# Mutating a minibinder against ferrous iron transport protein A

Ferrous iron transport protein A is a small protein involved in bacterial iron uptake. The site addressed here is a patch of beta strands and neighboring loops, where hydrophobic side chains lie among positively charged ones.

Target sequence: MPSSPVELLRSLAPGTRVVVRRRIEGGFADTLGDLVAHDGATVTIRTRRGNAVVLLEDVVAAKPVPPPPPRRAARRPEG

The starting design, a helical minibinder of 78 residues: HIEYTYKELESKLEEIVEDEELLERFADFIEEQLGEESGENFYAIFEDGGAASYQFLELWLKDERFRKVLNDFLNEIQ

A model of the two together, with the target as the first chain:
């Protein structure tokens, strides 16, 4: 059975947290976030920095990831 | 100060990702050295320990900056 990362991403429900590795100029980049939507050629992942639109043809690896552990309360610099 | 070979770094990284305490400590070190996003990505990818995670491990090791960070971490805990 083929276990391509594109097929994996299409099988995941919207809202699933994922990490996607994609080919970029000079190497690879990981995109971590929540799966928002996909169409026939792209997947949209909501990241901390905003929505990232990833070309499925550039995807070389993908998997769901667990929800993030609770971080300790953020340091609060005094203003 | 120890300069580990690539093969040694790979072996040590595999040990780190299988040890919950070391994984967390290394992810914090990555945040410090490479930024919050990098540390979060590393932790999220490796905390479940699944076979698919090893694809991501190799790509991290191909990154020269990551290898330096890993080498520095190993010297800090050693």
């Amino acid at each position: 059975m083929p276990s391509s990362p594109v097929e994996l991403l299409r099988s995941l429900a919207p809202g699933t947290r994922v990490v996607v590795r994609r080919r970029i100029e000079g190497g690879f980049a990981d995109t971590l976030g929540d799966l928002v939507a996909h169409d026939g050629a792209t997947v949209t992942i909501r990241t901390r920095r905003g929505n990232a639109v990833v070309l499925l043809e550039d995807v070389v690896a993908a998997k769901p990831v667990p929800p993030p552990p609770p971080r300790r309360a953020a340091r609060r610099p005094e203003g | 100060h120890i300069e580990y070979t690539y093969k040694e770094l790979e072996s040590k990284l595999e040990e780190i990702v299988e040890d919950e305490e070391l994984l967390e400590r290394f992810a914090d070190f990555i945040e410090e050295q490479l930024g919050e996003e990098s540390g979060e990505n590393f932790y999220a990818i490796f905390e479940d320990g699944g076979a698919a995670s090893y694809q991501f491990l190799e790509l991290w090791l191909k990154d020269e900056r990551f290898r330096k960070v890993l080498n520095d971490f190993l010297n800090e805990i050693q």

The target's strands present V19, F28 and L32 alongside R17, R21 and K63, and a loop adds R48 and R49. The binder meets this surface mainly with helices 3 and 4. Each mutant is made from the running best and compared with it. All structures and outcomes here come from computation, not from laboratory measurement.

## E37Q and I45M

With E37Q and I45M, both in helix 3, the modelled interface deteriorates. In the starting design, I45 rests against the target's V19 and makes a backbone hydrogen bond to its K63, while E37 grazes target R49. The mutant has no reliable pose, so its contacts cannot be read.

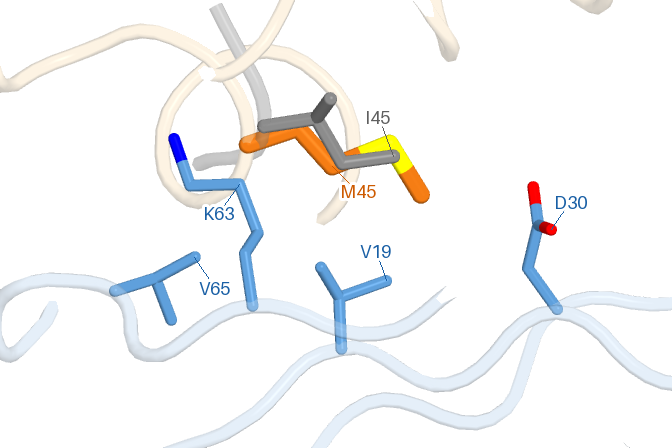
I45M near target V19, D30, K63 and V65, with the old side chain gray, the new one orange and target residues blue. Here and below, any dashes link polar atoms that lie close in one sampled model; only those that persist from model to model count as bonds in the text.

## E37R and F56M

The modelled interface deteriorates with E37R and F56M. F56, on helix 4, ordinarily spreads its ring across target V19, R21, D30, A61, A62 and K63. No dependable pose emerges. Methionine may cover that patch poorly, and arginine at 37 may repel the target's R49.

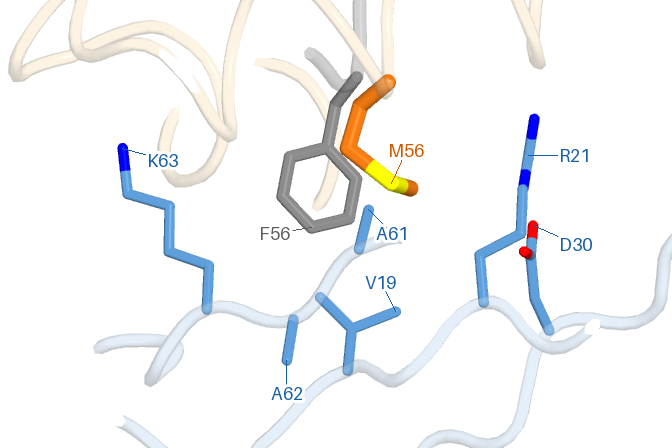
F56M among target V19, R21, A61, A62 and K63.

## E36D and F56L

Pairing E36D with F56L makes the modelled interface deteriorate, leaving the binder's placement uncertain. E36 on helix 3 only brushes target R48, so suspicion falls on the loss of the broad, flat ring at 56, although the two changes are not separated.

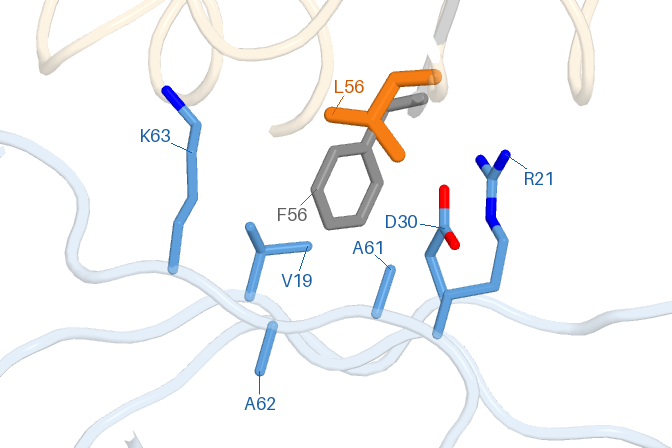
F56L laid onto the earlier pose, with target V19, R21 and K63.

## F26L and A51P

F26L and A51P leave the modelled interface essentially unchanged. Neither position, in helices 2 and 4 respectively, keeps a steady hold on the target before or after. The binder's E36 now leans on target R48 without evident benefit, and the starting design remains the running best.

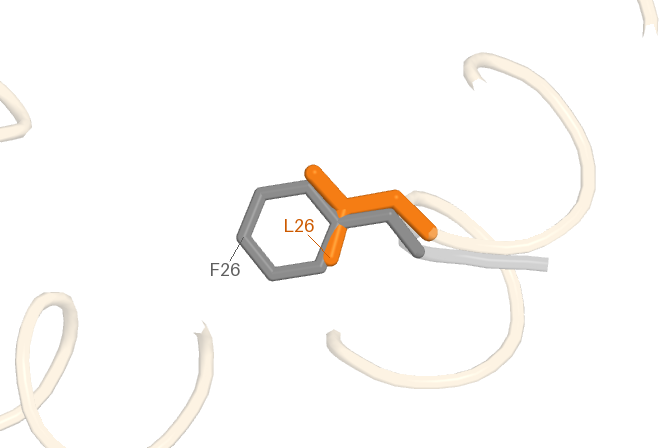
F26L, with no target residue near enough to draw.

## E37M and Y43G

Under E37M and Y43G, the modelled interface deteriorates, and no trustworthy pose results. Glycine removes the ring that lay against target P69 and may also loosen helix 3, while methionine removes a negative charge near target R49.

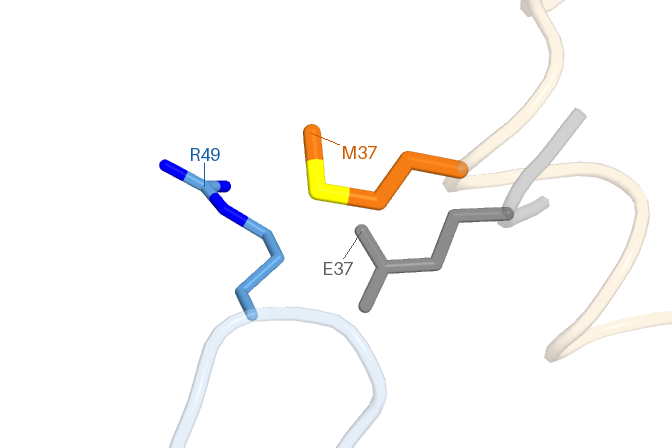
E37M overlaid on the earlier pose beside target R49.

## E31Q and A44K

The mutant carrying E31Q and A44K sees its modelled interface deteriorate. E31 on helix 2 had formed a salt bridge with target R71, and A44 on helix 3 had skimmed target R17, L32, V65 and P66. The new pose is unresolved, but a long, positive lysine near R17 is a plausible liability.

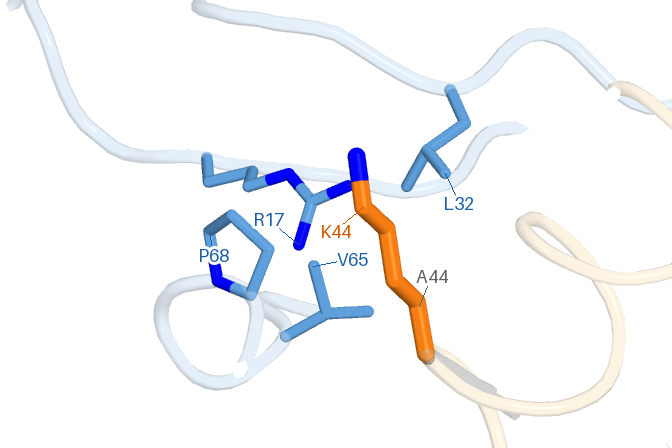
A44K on the earlier pose, with target R17, L32, V65 and P68.

## F56M and W60M

When F56M and W60M replace two aromatic residues of helix 4, the modelled interface deteriorates. W60 has no lasting target contact, whereas F56 sits squarely on the strands. That makes F56M the likelier cause, though there is no firm pose to check.

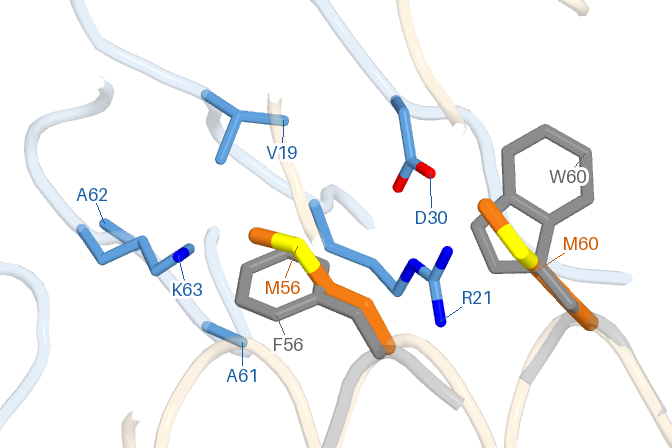
F56M and W60M placed on the earlier pose near target V19, R21, D30 and K63.

## E40W, E47L and Q55S

The modelled interface deteriorates with E40W, E47L and Q55S, and the binder finds no clear seat. Beforehand, E40 on helix 3 pairs with target R48, E47 lies against target P66, and Q55 on helix 4 grazes target R21 and A61. Tryptophan cannot keep the salt bridge, which may be part of the cost.

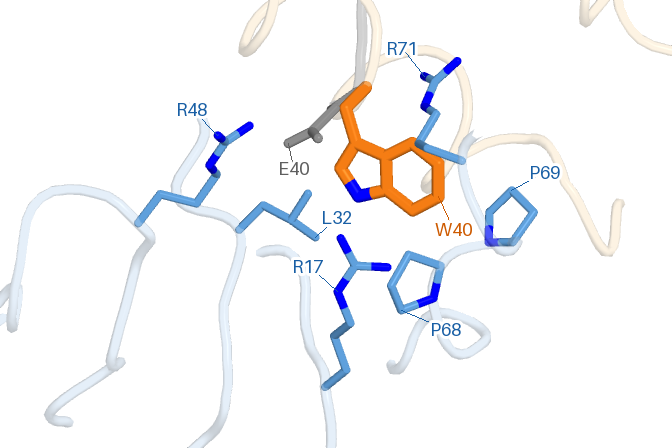
E40W superimposed on the earlier pose, with target R17, L32, R48 and R71.

## E36Q, D48L and F56M

Together, E36Q, D48L and F56M cause the modelled interface to deteriorate. Besides the ring at 56 and an acid near target R48, this mutant gives up the loop aspartate that forms a salt bridge with target K63. Its pose is too uncertain to show which loss matters most.

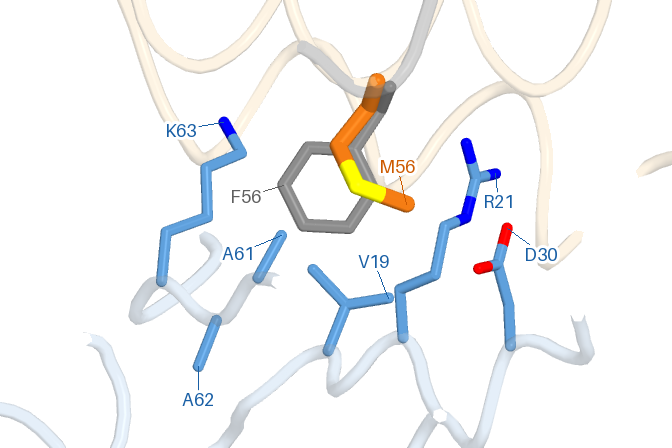
F56M laid onto the earlier pose among target V19, R21, A62 and K63.

## E40H and I45Q

With E40H and I45Q, the modelled interface deteriorates and the pose becomes doubtful. Histidine offers target R48 no negative charge, and polar glutamine is presumably a poorer neighbor than isoleucine for target V19.

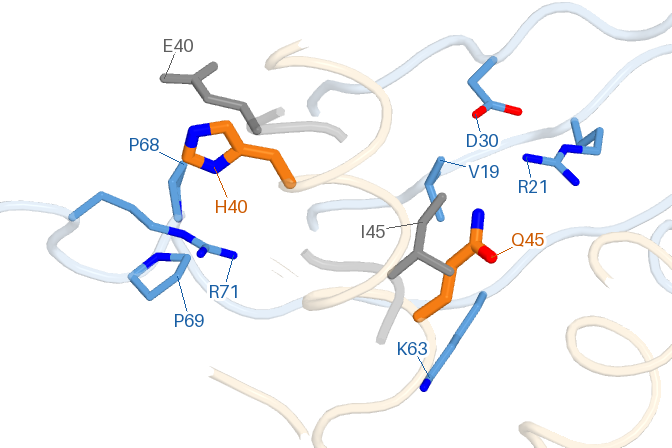
I45Q and E40H with target V19, K63, P69 and R71.

## E36Y, E40I and Q55Y

E36Y, E40I and Q55Y make the modelled interface deteriorate. Both acids near target R48 disappear, and a bulky ring replaces the lightly engaged Q55. No convincing pose is available, but lost charge pairing would fit the other substitutions at 40 too.

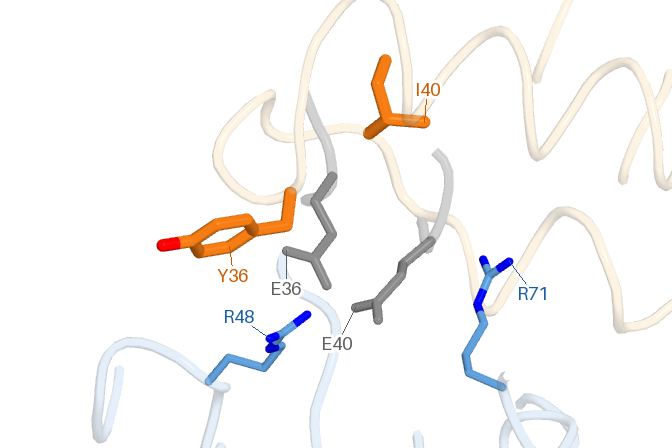
E36Y and E40I on the earlier pose, beside target R48 and R71.

## Y6D, N41I and W60Y

With Y6D, N41I and W60Y, the modelled interface improves greatly. On helix 3, N41 touched only target L32, whereas I41 reaches across target V19, D30 and L32. A branched hydrocarbon probably suits the valine and leucine better than an amide does.

Y60 lightly brushes target R21 and D30, position 6 on helix 1 stays out of contact, and the binder's S53 loses its hydrogen bond to target K63. N41I offers the clearest explanation but is not tested alone. All three mutations enter the running best.

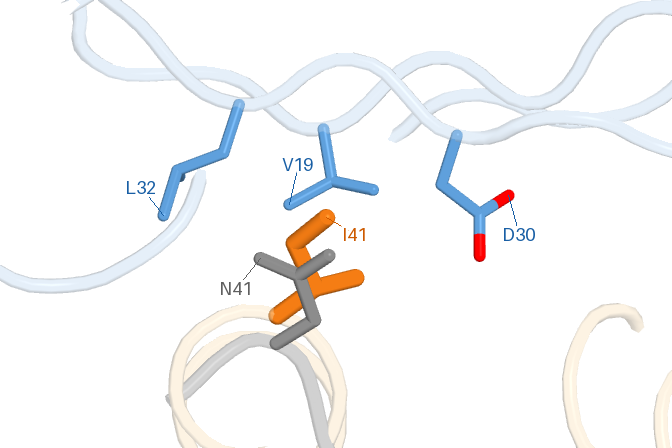
N41I with target V19, D30 and L32.

## A52E and D63E

Adding A52E and D63E improves the modelled interface. On helix 4, E52 keeps alanine's contact with target K63 and extends to target L8. In a binder loop, E63 forms a salt bridge with target R21, where D63 had no steady partner. Extra reach may help at both positions, and both mutations are carried forward.

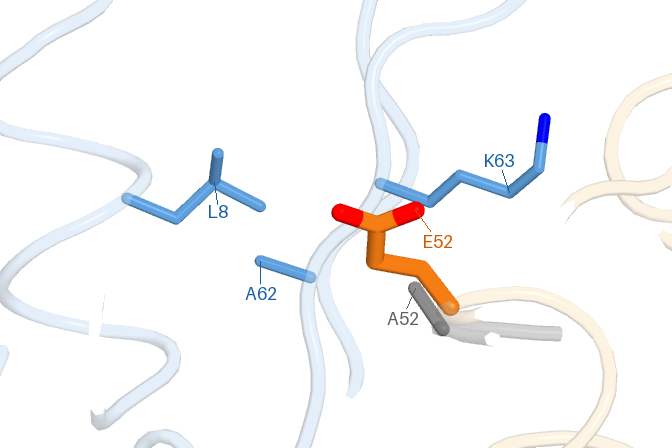
A52E beside target L8, A62 and K63.

## I45F and E52R

The modelled interface deteriorates sharply with I45F and E52R. F45 retains isoleucine's contacts and adds target R21, but R52 lets go of target L8 and K63, perhaps repelled by the lysine.

Contacts also shift along helix 3. A44 picks up target V19 and a backbone hydrogen bond to target K63, while I41 loses V19, and E40 loses the links to target R17 and L32 that it has in the running best. The larger ring may be displacing the helix.

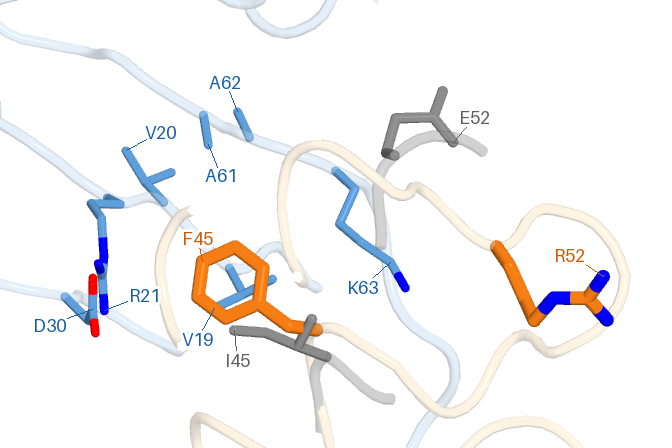
I45F and E52R among target V19, R21, A62 and K63.

## E37Q and F56V

After E37Q and F56V, the modelled interface deteriorates severely, with no credible pose. In the running best, E37 forms a salt bridge with target R49, which neutral glutamine cannot replace. Valine is also probably too small to span target V19, R21 and A61 through K63 as F56 does.

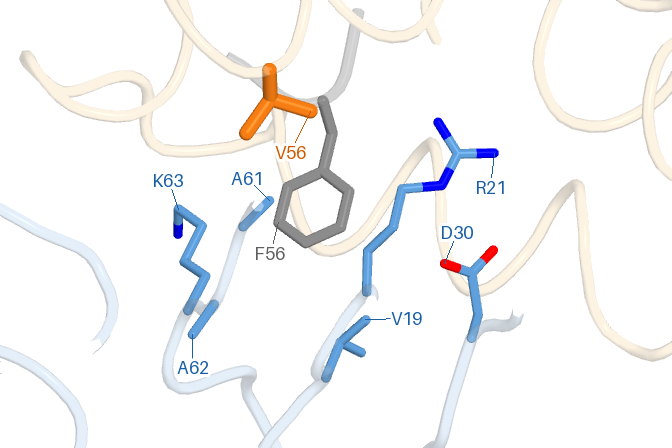
F56V with target V19, R21, A61, A62 and K63.

## A44E and Y60W

A44E and the reversion Y60W make the modelled interface deteriorate greatly. E44 trades alanine's contact with target V65 for a salt bridge to target R17 and contact with target L32. W60 only skims target R21, against which Y60 had settled.

The binder's E63 gains a hydrogen bond to the backbone of target F28, but I41, E47 and S53 come away from target V19, P66 and K63, respectively. The new polar bonds apparently fail to repay the lost packing.

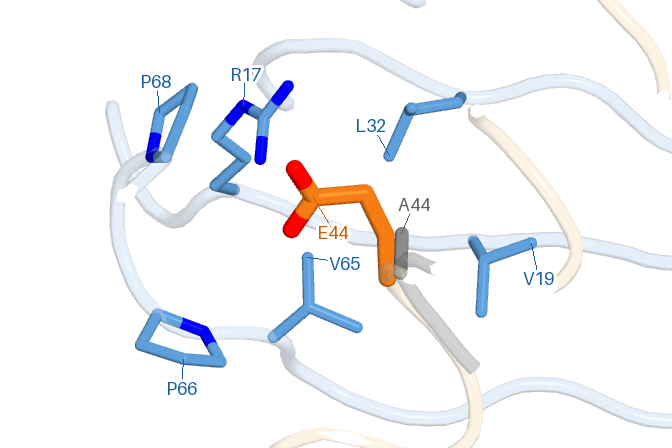
A44E near target R17, V19, L32 and V65.

## S38A and Q55R

The modelled interface improves with S38A and Q55R. Q55 has no steady partner in the running best, while the longer R55 donates a hydrogen bond to the backbone of target V60. Position 38 stays off the target, though alanine might stabilize helix 3. Both mutations are kept.

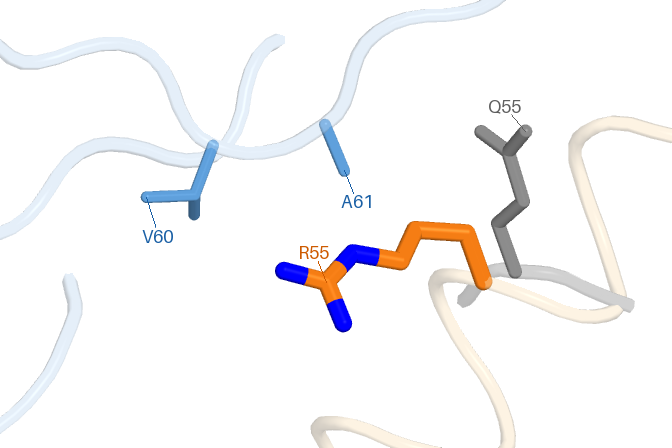
Q55R beside target V60 and A61.

## E37Y, A44F and R55N

With E37Y, A44F and R55N, the modelled interface deteriorates steeply. Y37 exchanges the salt bridge to target R49 for contact with target L32 and a hydrogen bond to its backbone. F44 keeps target V65 and adds P68 and P69, while N55 no longer reaches target V60. The binder's E40 and E47 also lose target R17 and P66, respectively. The added rings seem not to compensate for these losses.

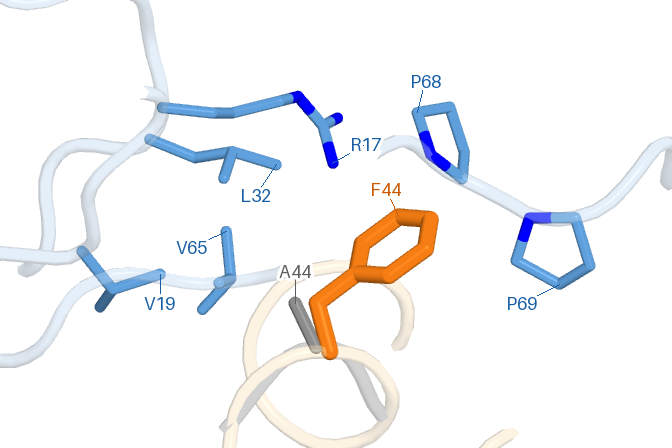
A44F with target R17, V65, P68 and P69.

## The final design

The best design overall is the mutant that added S38A and Q55R, and it also carries Y6D, N41I, A52E, W60Y and D63E. Its modelled interface is greatly improved over the start and is predicted with confidence.

Final sequence: HIEYTDKELESKLEEIVEDEELLERFADFIEEQLGEEAGEIFYAIFEDGGAESYRFLELYLKEERFRKVLNDFLNEIQ

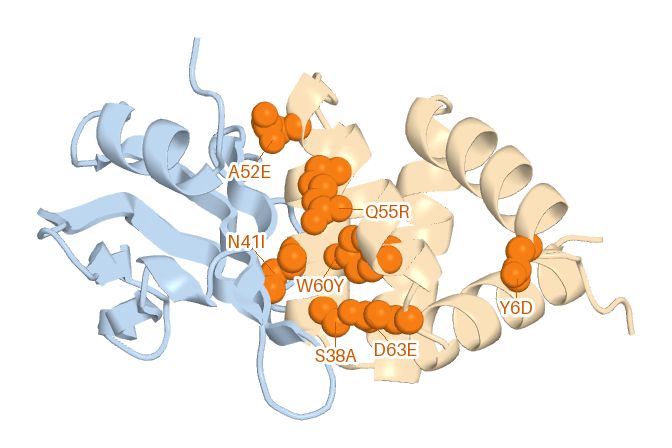
The final complex, with the target pale blue, the binder pale orange and side chains that differ from the start as orange spheres.

## What this target wants from a binder

The predictions favor a hydrophobic center on the target's strands. The binder's F56 covers target V19, R21 and A61 through K63, while I41 and I45 converge on V19, with I41 also reaching target L32. Beside them, the binder's L59 and Y60 lie against target R21.

Around that center, they favor acids facing the target's positive charges: binder E37 with target R49, E40 with R17 and R48, D48 with K63, and E63 with R21. Long side chains appear useful at the edge, where E52 reaches target L8 and R55 reaches the backbone of target V60.

The predictions argue against replacing the ring at binder position 56 with methionine, leucine or valine, enlarging A44, exchanging I45, removing the acids at 37 and 40, or putting arginine at 52. These mutations always came with others, so each warning is an inference. New contacts alone are not enough: the favored designs add them while keeping the central packing and its neighboring salt bridges in place.